Editing a minibinder against the FZ domain of chicken secreted frizzled-related protein 2

Target sequence: YKRSNCKPIPAPMLLCRGIEYQSMRLPNLLGHETVQEVLEQATTWIPLVQKQCHPDTRKFLCSLFAPVCIDDLDEIIQPCHSLCEEVKESCAPVMSAFGFPWPDMLDCSRFPKDNDLCIPL

Starting binder: MFSLSEEELEKILSKPKSERSEMLLFRFMMGYFEHLDNGGKASDFSESPEARELYQEAEKAYLEELAKQ

Here is the predicted structure of the unmutated complex.
């Protein structure tokens, strides 16, 4: 039921403005099943993006919240391990300065080693 | 159910206004991810009425300030 799982990325979703695709697949990598759930939770990450700790922070976070929807592909396209490591290395210190650890759900060991299906740097 | 302790809230409110909304958004982000880290489902995440009001105010304030930039 792949096409019914593709939703437009909402215009108010500031986290994912300017990314290369227009539709997202739900459920996402964080378990959100509705566009409203995605929009509400994505907003909490905008402050990290605004800190400009890494140029690919938006790309990384959007791959989790709004995975690209690809026709006839059952797999969710994930960020590559190397993308996660670069963003974490640059942005985890910013989160730590606010008193917050990098979440276990975003531990880079959860993401595939670089390959043709994951999103690289 | 996500909530903010009185101690956490007092600490945040002691900060300059420009930092408060940012800190609250980060705190809500962490509350959600702690729920997931503990094996919770995204659909089961909930917050107290007080925390929800604080989040809504923080989101509004943060986005309004961002729009001025």
């Amino acid at each position: 039921y792949k096409r019914s799982n593709c939703k437009p990325i909402p215009a108010p979703m500031l986290l994912c403005r300017g990314i290369e695709y227009q539709s997202m697949r739900l459920p996402n990598l964080l378990g959100h099943e509705t566009v409203q759930e995605v929009l509400e939770q994505a907003t909490t990450w905008i402050p990290l993006v605004q800190k400009q700790c890494h140029p690919d922070t938006r790309k990384f976070l959007c791959s989790l919240f709004a995975p690209v929807c690809i026709d006839d592909l059952d797999e969710i396209i994930q960020p590559c391990h190397s993308l996660c490591e670069e963003v974490k290395e640059s942005c985890a210190p910013v989160m730590s300065a606010f008193g917050f650890p990098w979440p276990d759900m975003l531990d880079c060991s959860r993401f595939p080693k670089d390959n043709d299906l994951c999103i690289p740097l | 159910m996500f909530s903010l302790s009185e101690e956490e809230l007092e600490k945040i409110l002691s900060k300059p206004k420009s930092e408060r909304s940012e800190m609250l958004l980060f705190r809500f982000m962490m509350g959600y991810f702690e729920h997931l880290d503990n094996g919770g489902k995204a659909s089961d995440f909930s917050e107290s009425p007080e925390a929800r009001e604080l989040y809504q105010e923080a989101e509004k304030a943060y986005l309004e300030e961002l729009a001025k930039q």

Computation, not experiment, lies behind every structure and every effect on binding described here.

1. Predicted binding with F26→M + M29→I + F45→N worsened greatly. In the starting binder, F26 on helix 2 lay against the target's P47, L48, F98 and F100, and M29 against its T44 and W45, while loop residue F45 only grazed its Q41. The edited binder could not be placed reliably. Disturbed hydrophobic packing was a plausible cause, but no single edit could be blamed. The starting binder remained the working design.

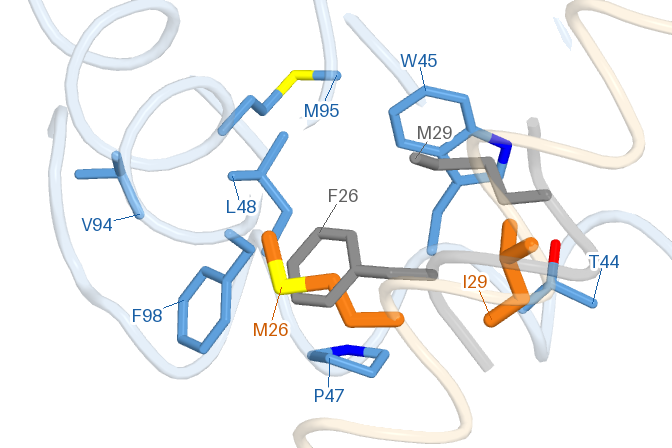
F26→M and M29→I near target W45, P47, L48 and F98, with old side chains gray, new ones orange and target residues blue. Here and below, any dashes link polar atoms that lie close in one sampled model; a bond that most other predictions lack is treated as absent in the text.

2. In this binder, S43→G did not appreciably alter predicted binding. The loop serine only brushed target E37, and glycine did the same, suggesting that the hydroxyl group contributed little at this edge of the interface. The edit was not kept.

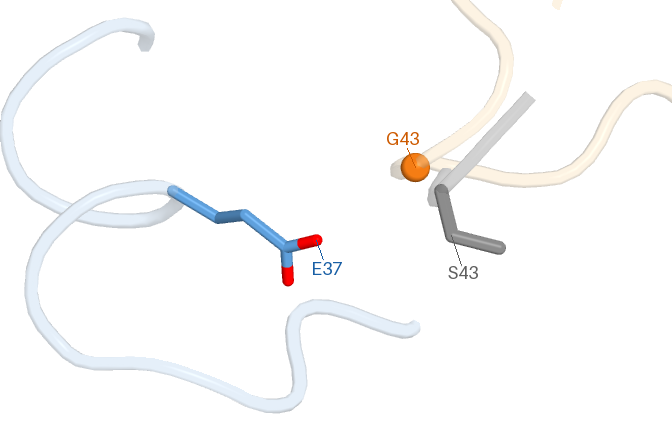
S43→G beside target E37.

3. Following D37→Q, the binder was predicted to bind about as strongly as before. On helix 2, D37 hydrogen-bonded to the backbone of target D104 and M105, but held its negative charge close to that of D104. Glutamine kept those bonds, removed the like-charge pairing and rested against target M105. Elsewhere, contacts both formed and lapsed, so small gains and losses may have canceled. The working design was unchanged.

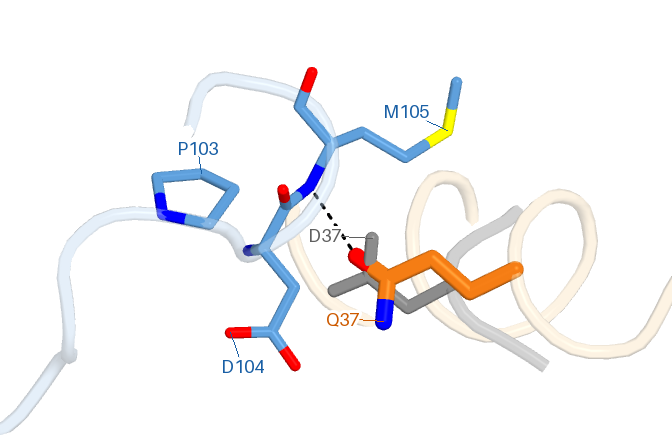
D37→Q with target P103, D104 and M105.

4. Predicted binding with D37→K worsened. Lysine might seem a natural partner for acidic target D104, yet the model found no dependable arrangement for the complex. The aspartate's hydrogen bonds to the target backbone may have been lost, though there were no new contacts to confirm this. The edit was dropped.

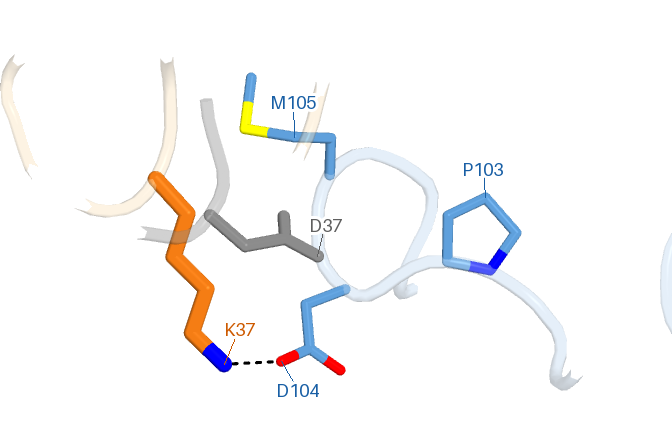
D37→K with target P103, D104 and M105.

5. In this binder, M30→I greatly boosted predicted binding. Both side chains reached from helix 2 to target F100 and P101. Nearby, binder F33 gained contact with target F65, while binder Y32 and L36 lost their packing against target H32 and M105, respectively. These shifts did not explain so large a gain, although compact, branched isoleucine may have fitted the hydrophobic surface better than flexible methionine. This became the working design.

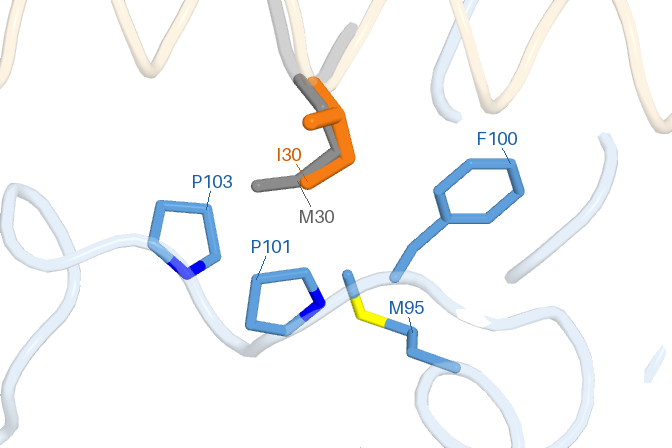
M30→I among target M95, F100, P101 and P103.

6. Following M29→G + Y32→F + D37→Q + E47→P, the binder was predicted to bind more strongly. Glycine gave up methionine's packing against target T44, W45 and M95, but binder L25 now reached target T44, and binder F26 and I30 reached target W45. Removing a side chain may therefore have let its neighbors settle closer. F32 traded a hydrogen bond to target H32 for packing against it, Q37 touched target D104 and M105 without the earlier backbone bonds, and binder loop position 47 had no lasting contact before or after. No edit could be credited alone, and all four were carried forward.

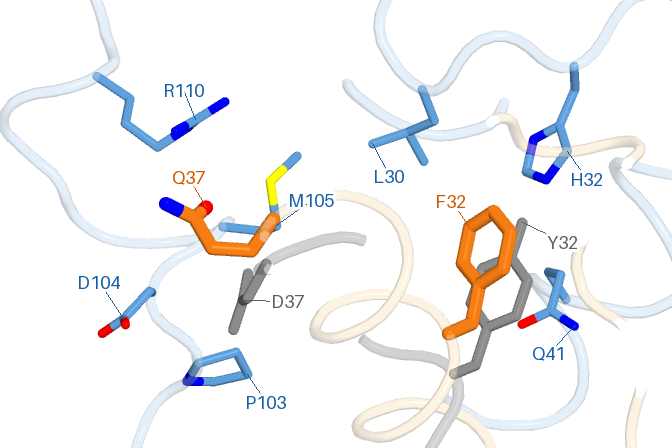
D37→Q and Y32→F near target H32, Q41, D104 and M105.

7. Predicted binding with L13→K + E19→L + E53→R held steady. Binder positions 13 and 53, on helices 1 and 3, made no consistent contact with the target in either form. On helix 2, L19 lay against target F98 as glutamate had. A new hydrogen bond between binder Q37 and target D104 brought no evident benefit, and the edits were set aside.

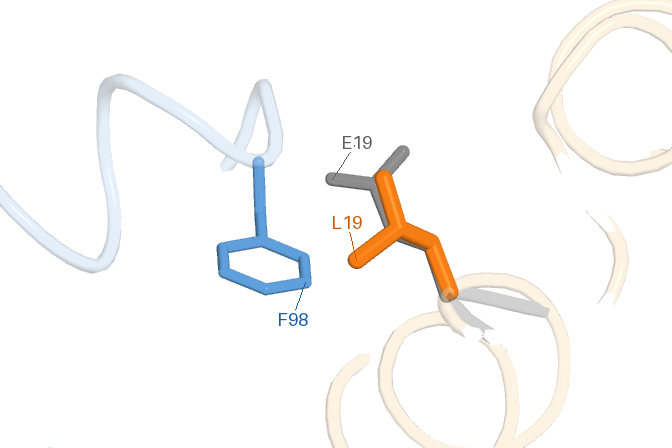
E19→L beside target F98.

8. On its own, E19→L did not alter predicted binding to any clear degree. Leucine would ordinarily suit an aromatic neighbor such as target F98, but it added no contacts. The nonpolar stretch of the glutamate side chain may already have served as well, and the working design kept E19.

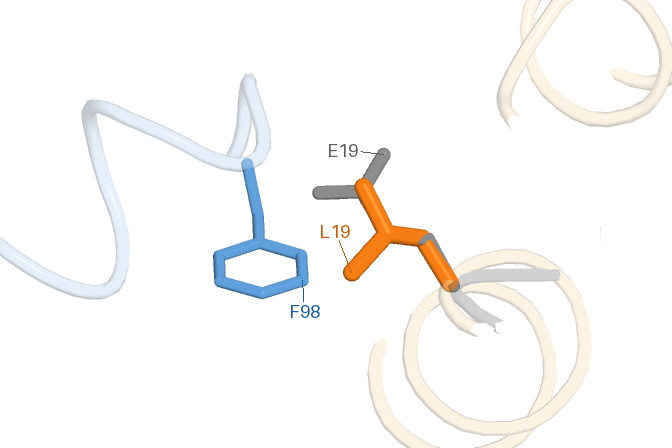
E19→L and the ring of target F98.

9. Following M23→A + I30→F + P47→E, the binder was predicted to bind far more weakly. M23 had touched target F98, I30 had nestled among target W45, M95 and F100, and binder P47 had lacked a regular partner. No trustworthy placement emerged for the new design. Crowding by the larger ring at position 30 was one possible cause, though it was not isolated. All three edits were discarded.

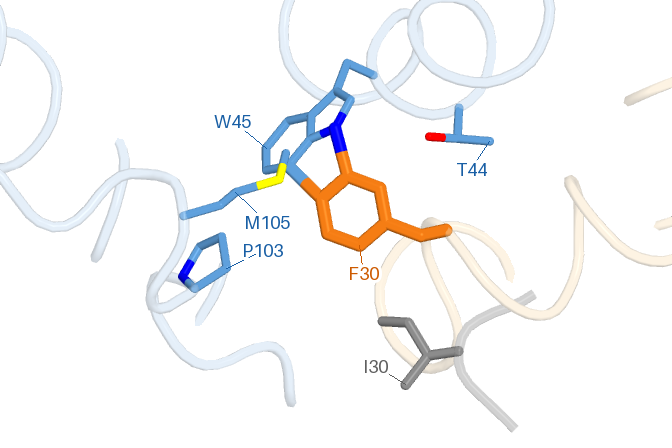
I30→F near target T44, W45, P103 and M105, with the old binder laid onto the new pose.

10. Predicted binding with K15→L + F33→L + Y55→F + E59→K held. On helix 2, the smaller L33 kept contact with target W45, P103, M105 and L106 but fell short of its L30 and F65. On helix 3, F55 lost tyrosine's hydrogen bond to the backbone of target E40, while binder Q56 formed one to that residue. K59 met target T43 as glutamate had, and loop position 15 stayed unengaged. Losses and gains may have balanced, and nothing was adopted.

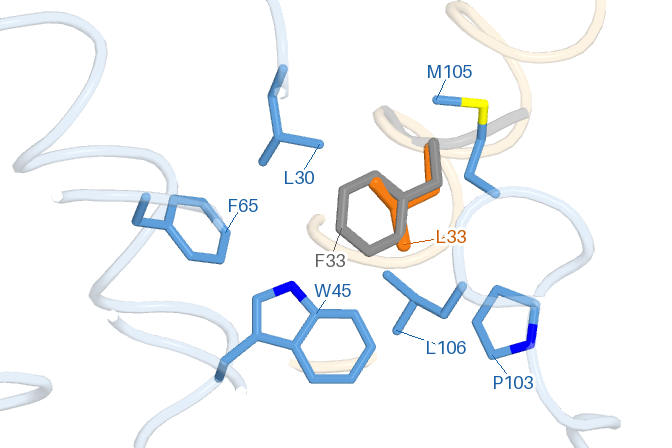
F33→L among target L30, W45, F65, P103, M105 and L106.

11. In this binder, I30→F + L36→A + Q37→K + E65→D reduced predicted binding. F30 extended its reach to target P101 and P103, and K37 formed a salt bridge with target D104. However, A36 no longer reached target L30, binder M23 and F26 both lost target F98, and binder E34 came near the like charge of target D104. Binder position 65 remained without a stable contact. The new interactions apparently failed to repay these costs, so the working design stood.

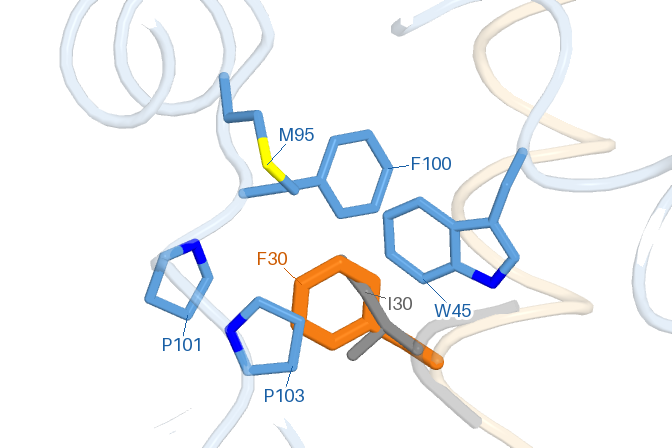
I30→F among target W45, M95, F100, P101 and P103.

12. Following F26→Q + F32→Q + F33→M, the binder was expected to bind about as strongly as before. Q26 retained target W45 and F100 but lost its P47, L48 and F98, and Q32 retained only target Q41. M33 preserved all of phenylalanine's partners, as a long nonpolar side chain can. Binder Q37 gained a hydrogen bond to target R110, but the contacts did not fully explain why the lost packing cost so little. The edits were not retained.

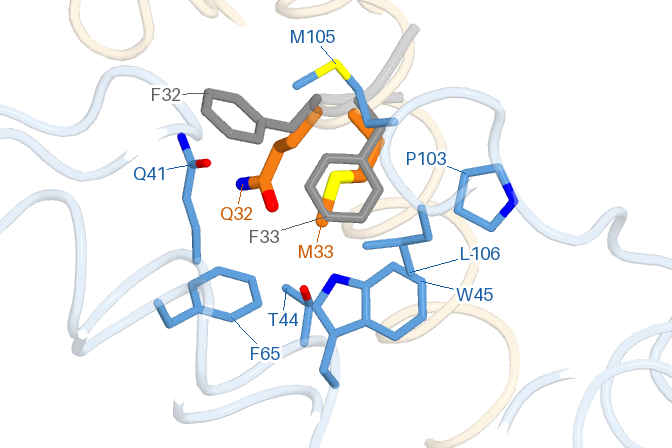
F33→M and F32→Q near target Q41, W45, F65 and M105.

13. Predicted binding with Q37→Y stayed level. Tyrosine leaned on target D104 and M105 just as glutamine had, so the larger ring found no new partner. The site appeared to tolerate different uncharged side chains without rewarding bulk, and Q37 stayed.

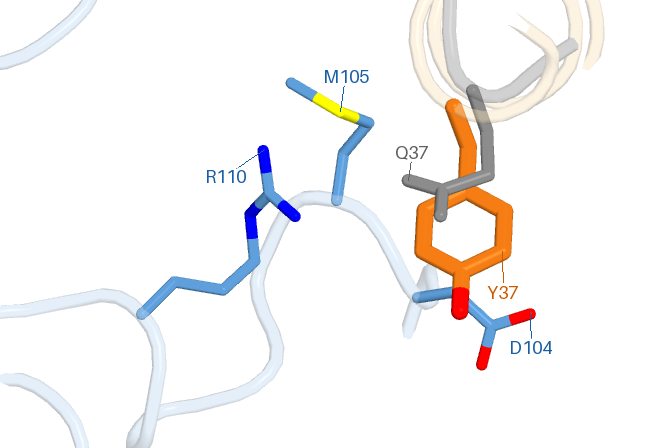
Q37→Y with target D104, M105 and R110.

14. In this binder, S43→Y left predicted binding essentially unaltered. Like serine and glycine before it, tyrosine only skimmed target E37. With both a smaller and a larger residue making no clear difference, this loop position seemed peripheral. Serine was kept.

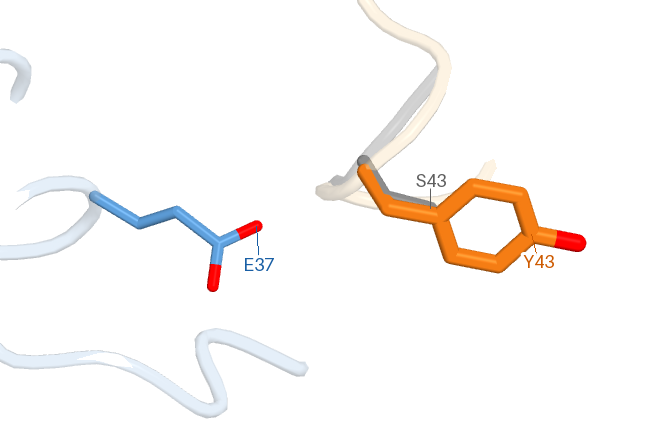
S43→Y beside target E37.

15. Following G29→M + I30→F + F32→Y, the binder was predicted to bind much more weakly. M29 recovered its packing against target T44, W45 and M95, and Y32 its hydrogen bond to target H32. Yet F30 lacked isoleucine's contacts with target W45 and M95, binder F26 also lost target W45, and binder L25 lost target T44. Added bulk at 29 and 30 may have undone the closer fit. This design was rejected, as the earlier ones containing F30 had been.

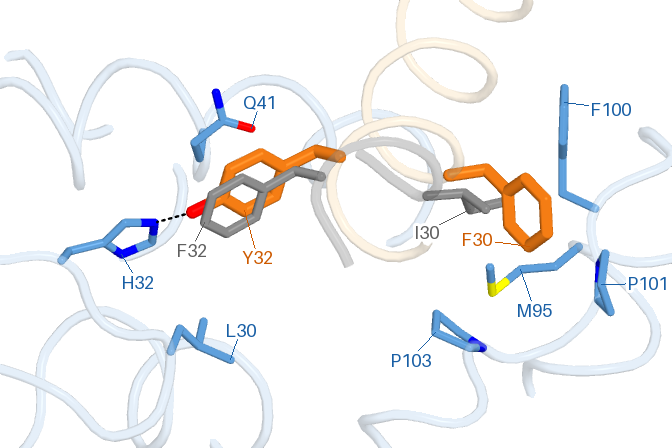
I30→F and F32→Y near target H32, Q41, F100 and P101.

16. Predicted binding with K15→L + M23→A + Y55→F improved slightly. Loop residue L15 came just within reach of target F98, where lysine had made no lasting contact, and A23 still touched that ring despite its smaller size. F55 stayed against target T44 but gave up the hydrogen bond to the backbone of target E40. A better nonpolar fit around target F98 may have helped, though the contacts singled out no cause. All three edits entered the working design.

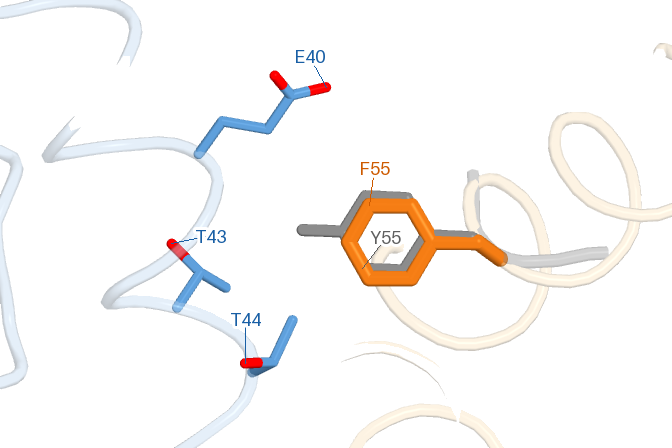
Y55→F with target E40, T43 and T44.

17. In this binder, E19→L + F28→Y + F33→L did not noticeably change predicted binding. Y28 on helix 2 kept phenylalanine's contact with target T44 and added a hydrogen bond to target E40. L33 again lost target F65, and position 19 remained against target F98. The new bond may have offset the lost packing, or neither mattered much. None of the edits was carried forward.

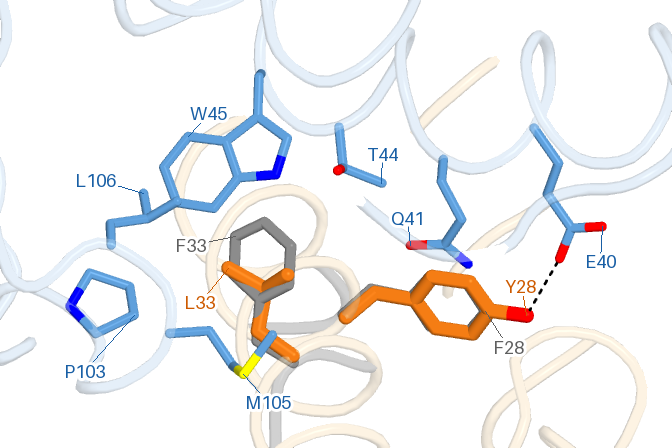
F33→L and F28→Y near target E40, T44, W45 and M105.

18. Following F32→Y, the binder was predicted to bind about as strongly as before. The ring still lay against target H32 and Q41, and its hydroxyl added hydrogen bonds to target H32 and the backbone of target L30. Meanwhile, binder I30 lost target M95. Interface hydrogen bonds replace bonds to water, which may explain the lack of a net gain. F32 was retained.

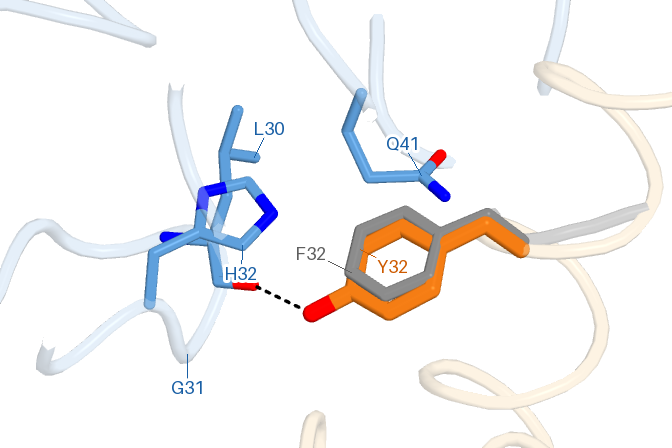
F32→Y with target L30, G31, H32 and Q41.

The best design overall was design 16, carrying K15→L + M23→A + M29→G + M30→I + Y32→F + D37→Q + E47→P + Y55→F. Its predicted binding was far better than the starting binder's, and its interface was modeled with confidence.

Final binder: MFSLSEEELEKILSLPKSERSEALLFRFGIGFFEHLQNGGKASDFSPSPEARELFQEAEKAYLEELAKQ

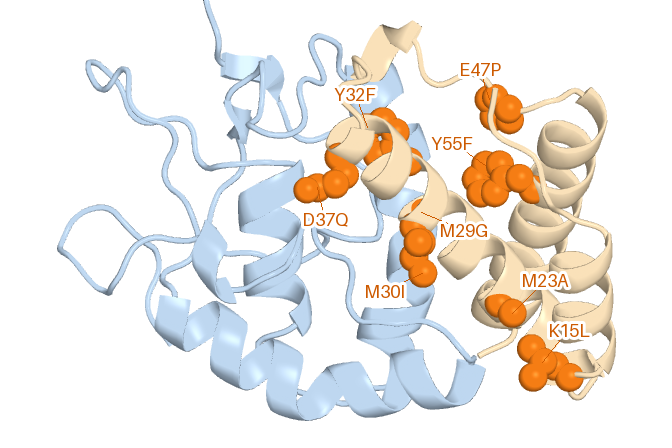
The whole final complex, with the target pale blue, the binder pale orange and side chains that differ from the start as orange spheres.

Against this target, the predictions favored a largely nonpolar face on binder helix 2, with positions 26, 30 and 33 covering the surface around target W45, M95, F100 and M105. Isoleucine at 30 was the clearest preference. Position 33 suited a sizable hydrophobic residue, with leucine and methionine tolerated in combined edits, while F26 made broad contact but proved replaceable in one combination. Glycine at 29 and phenylalanine at 32 were favored as part of a group. Around this core, binder E22 formed a salt bridge with target K51, and F55 and Y62 on helix 3 covered target T44, I46 and P47.

The predictions argued against phenylalanine at binder position 30, although it was never tried alone, and against lysine at 37, where glutamine or tyrosine was acceptable. Edits at binder positions 19 and 43 offered nothing. An extra hydrogen bond or salt bridge did not reliably help, and seemed a poor trade whenever it came with looser packing along helix 2.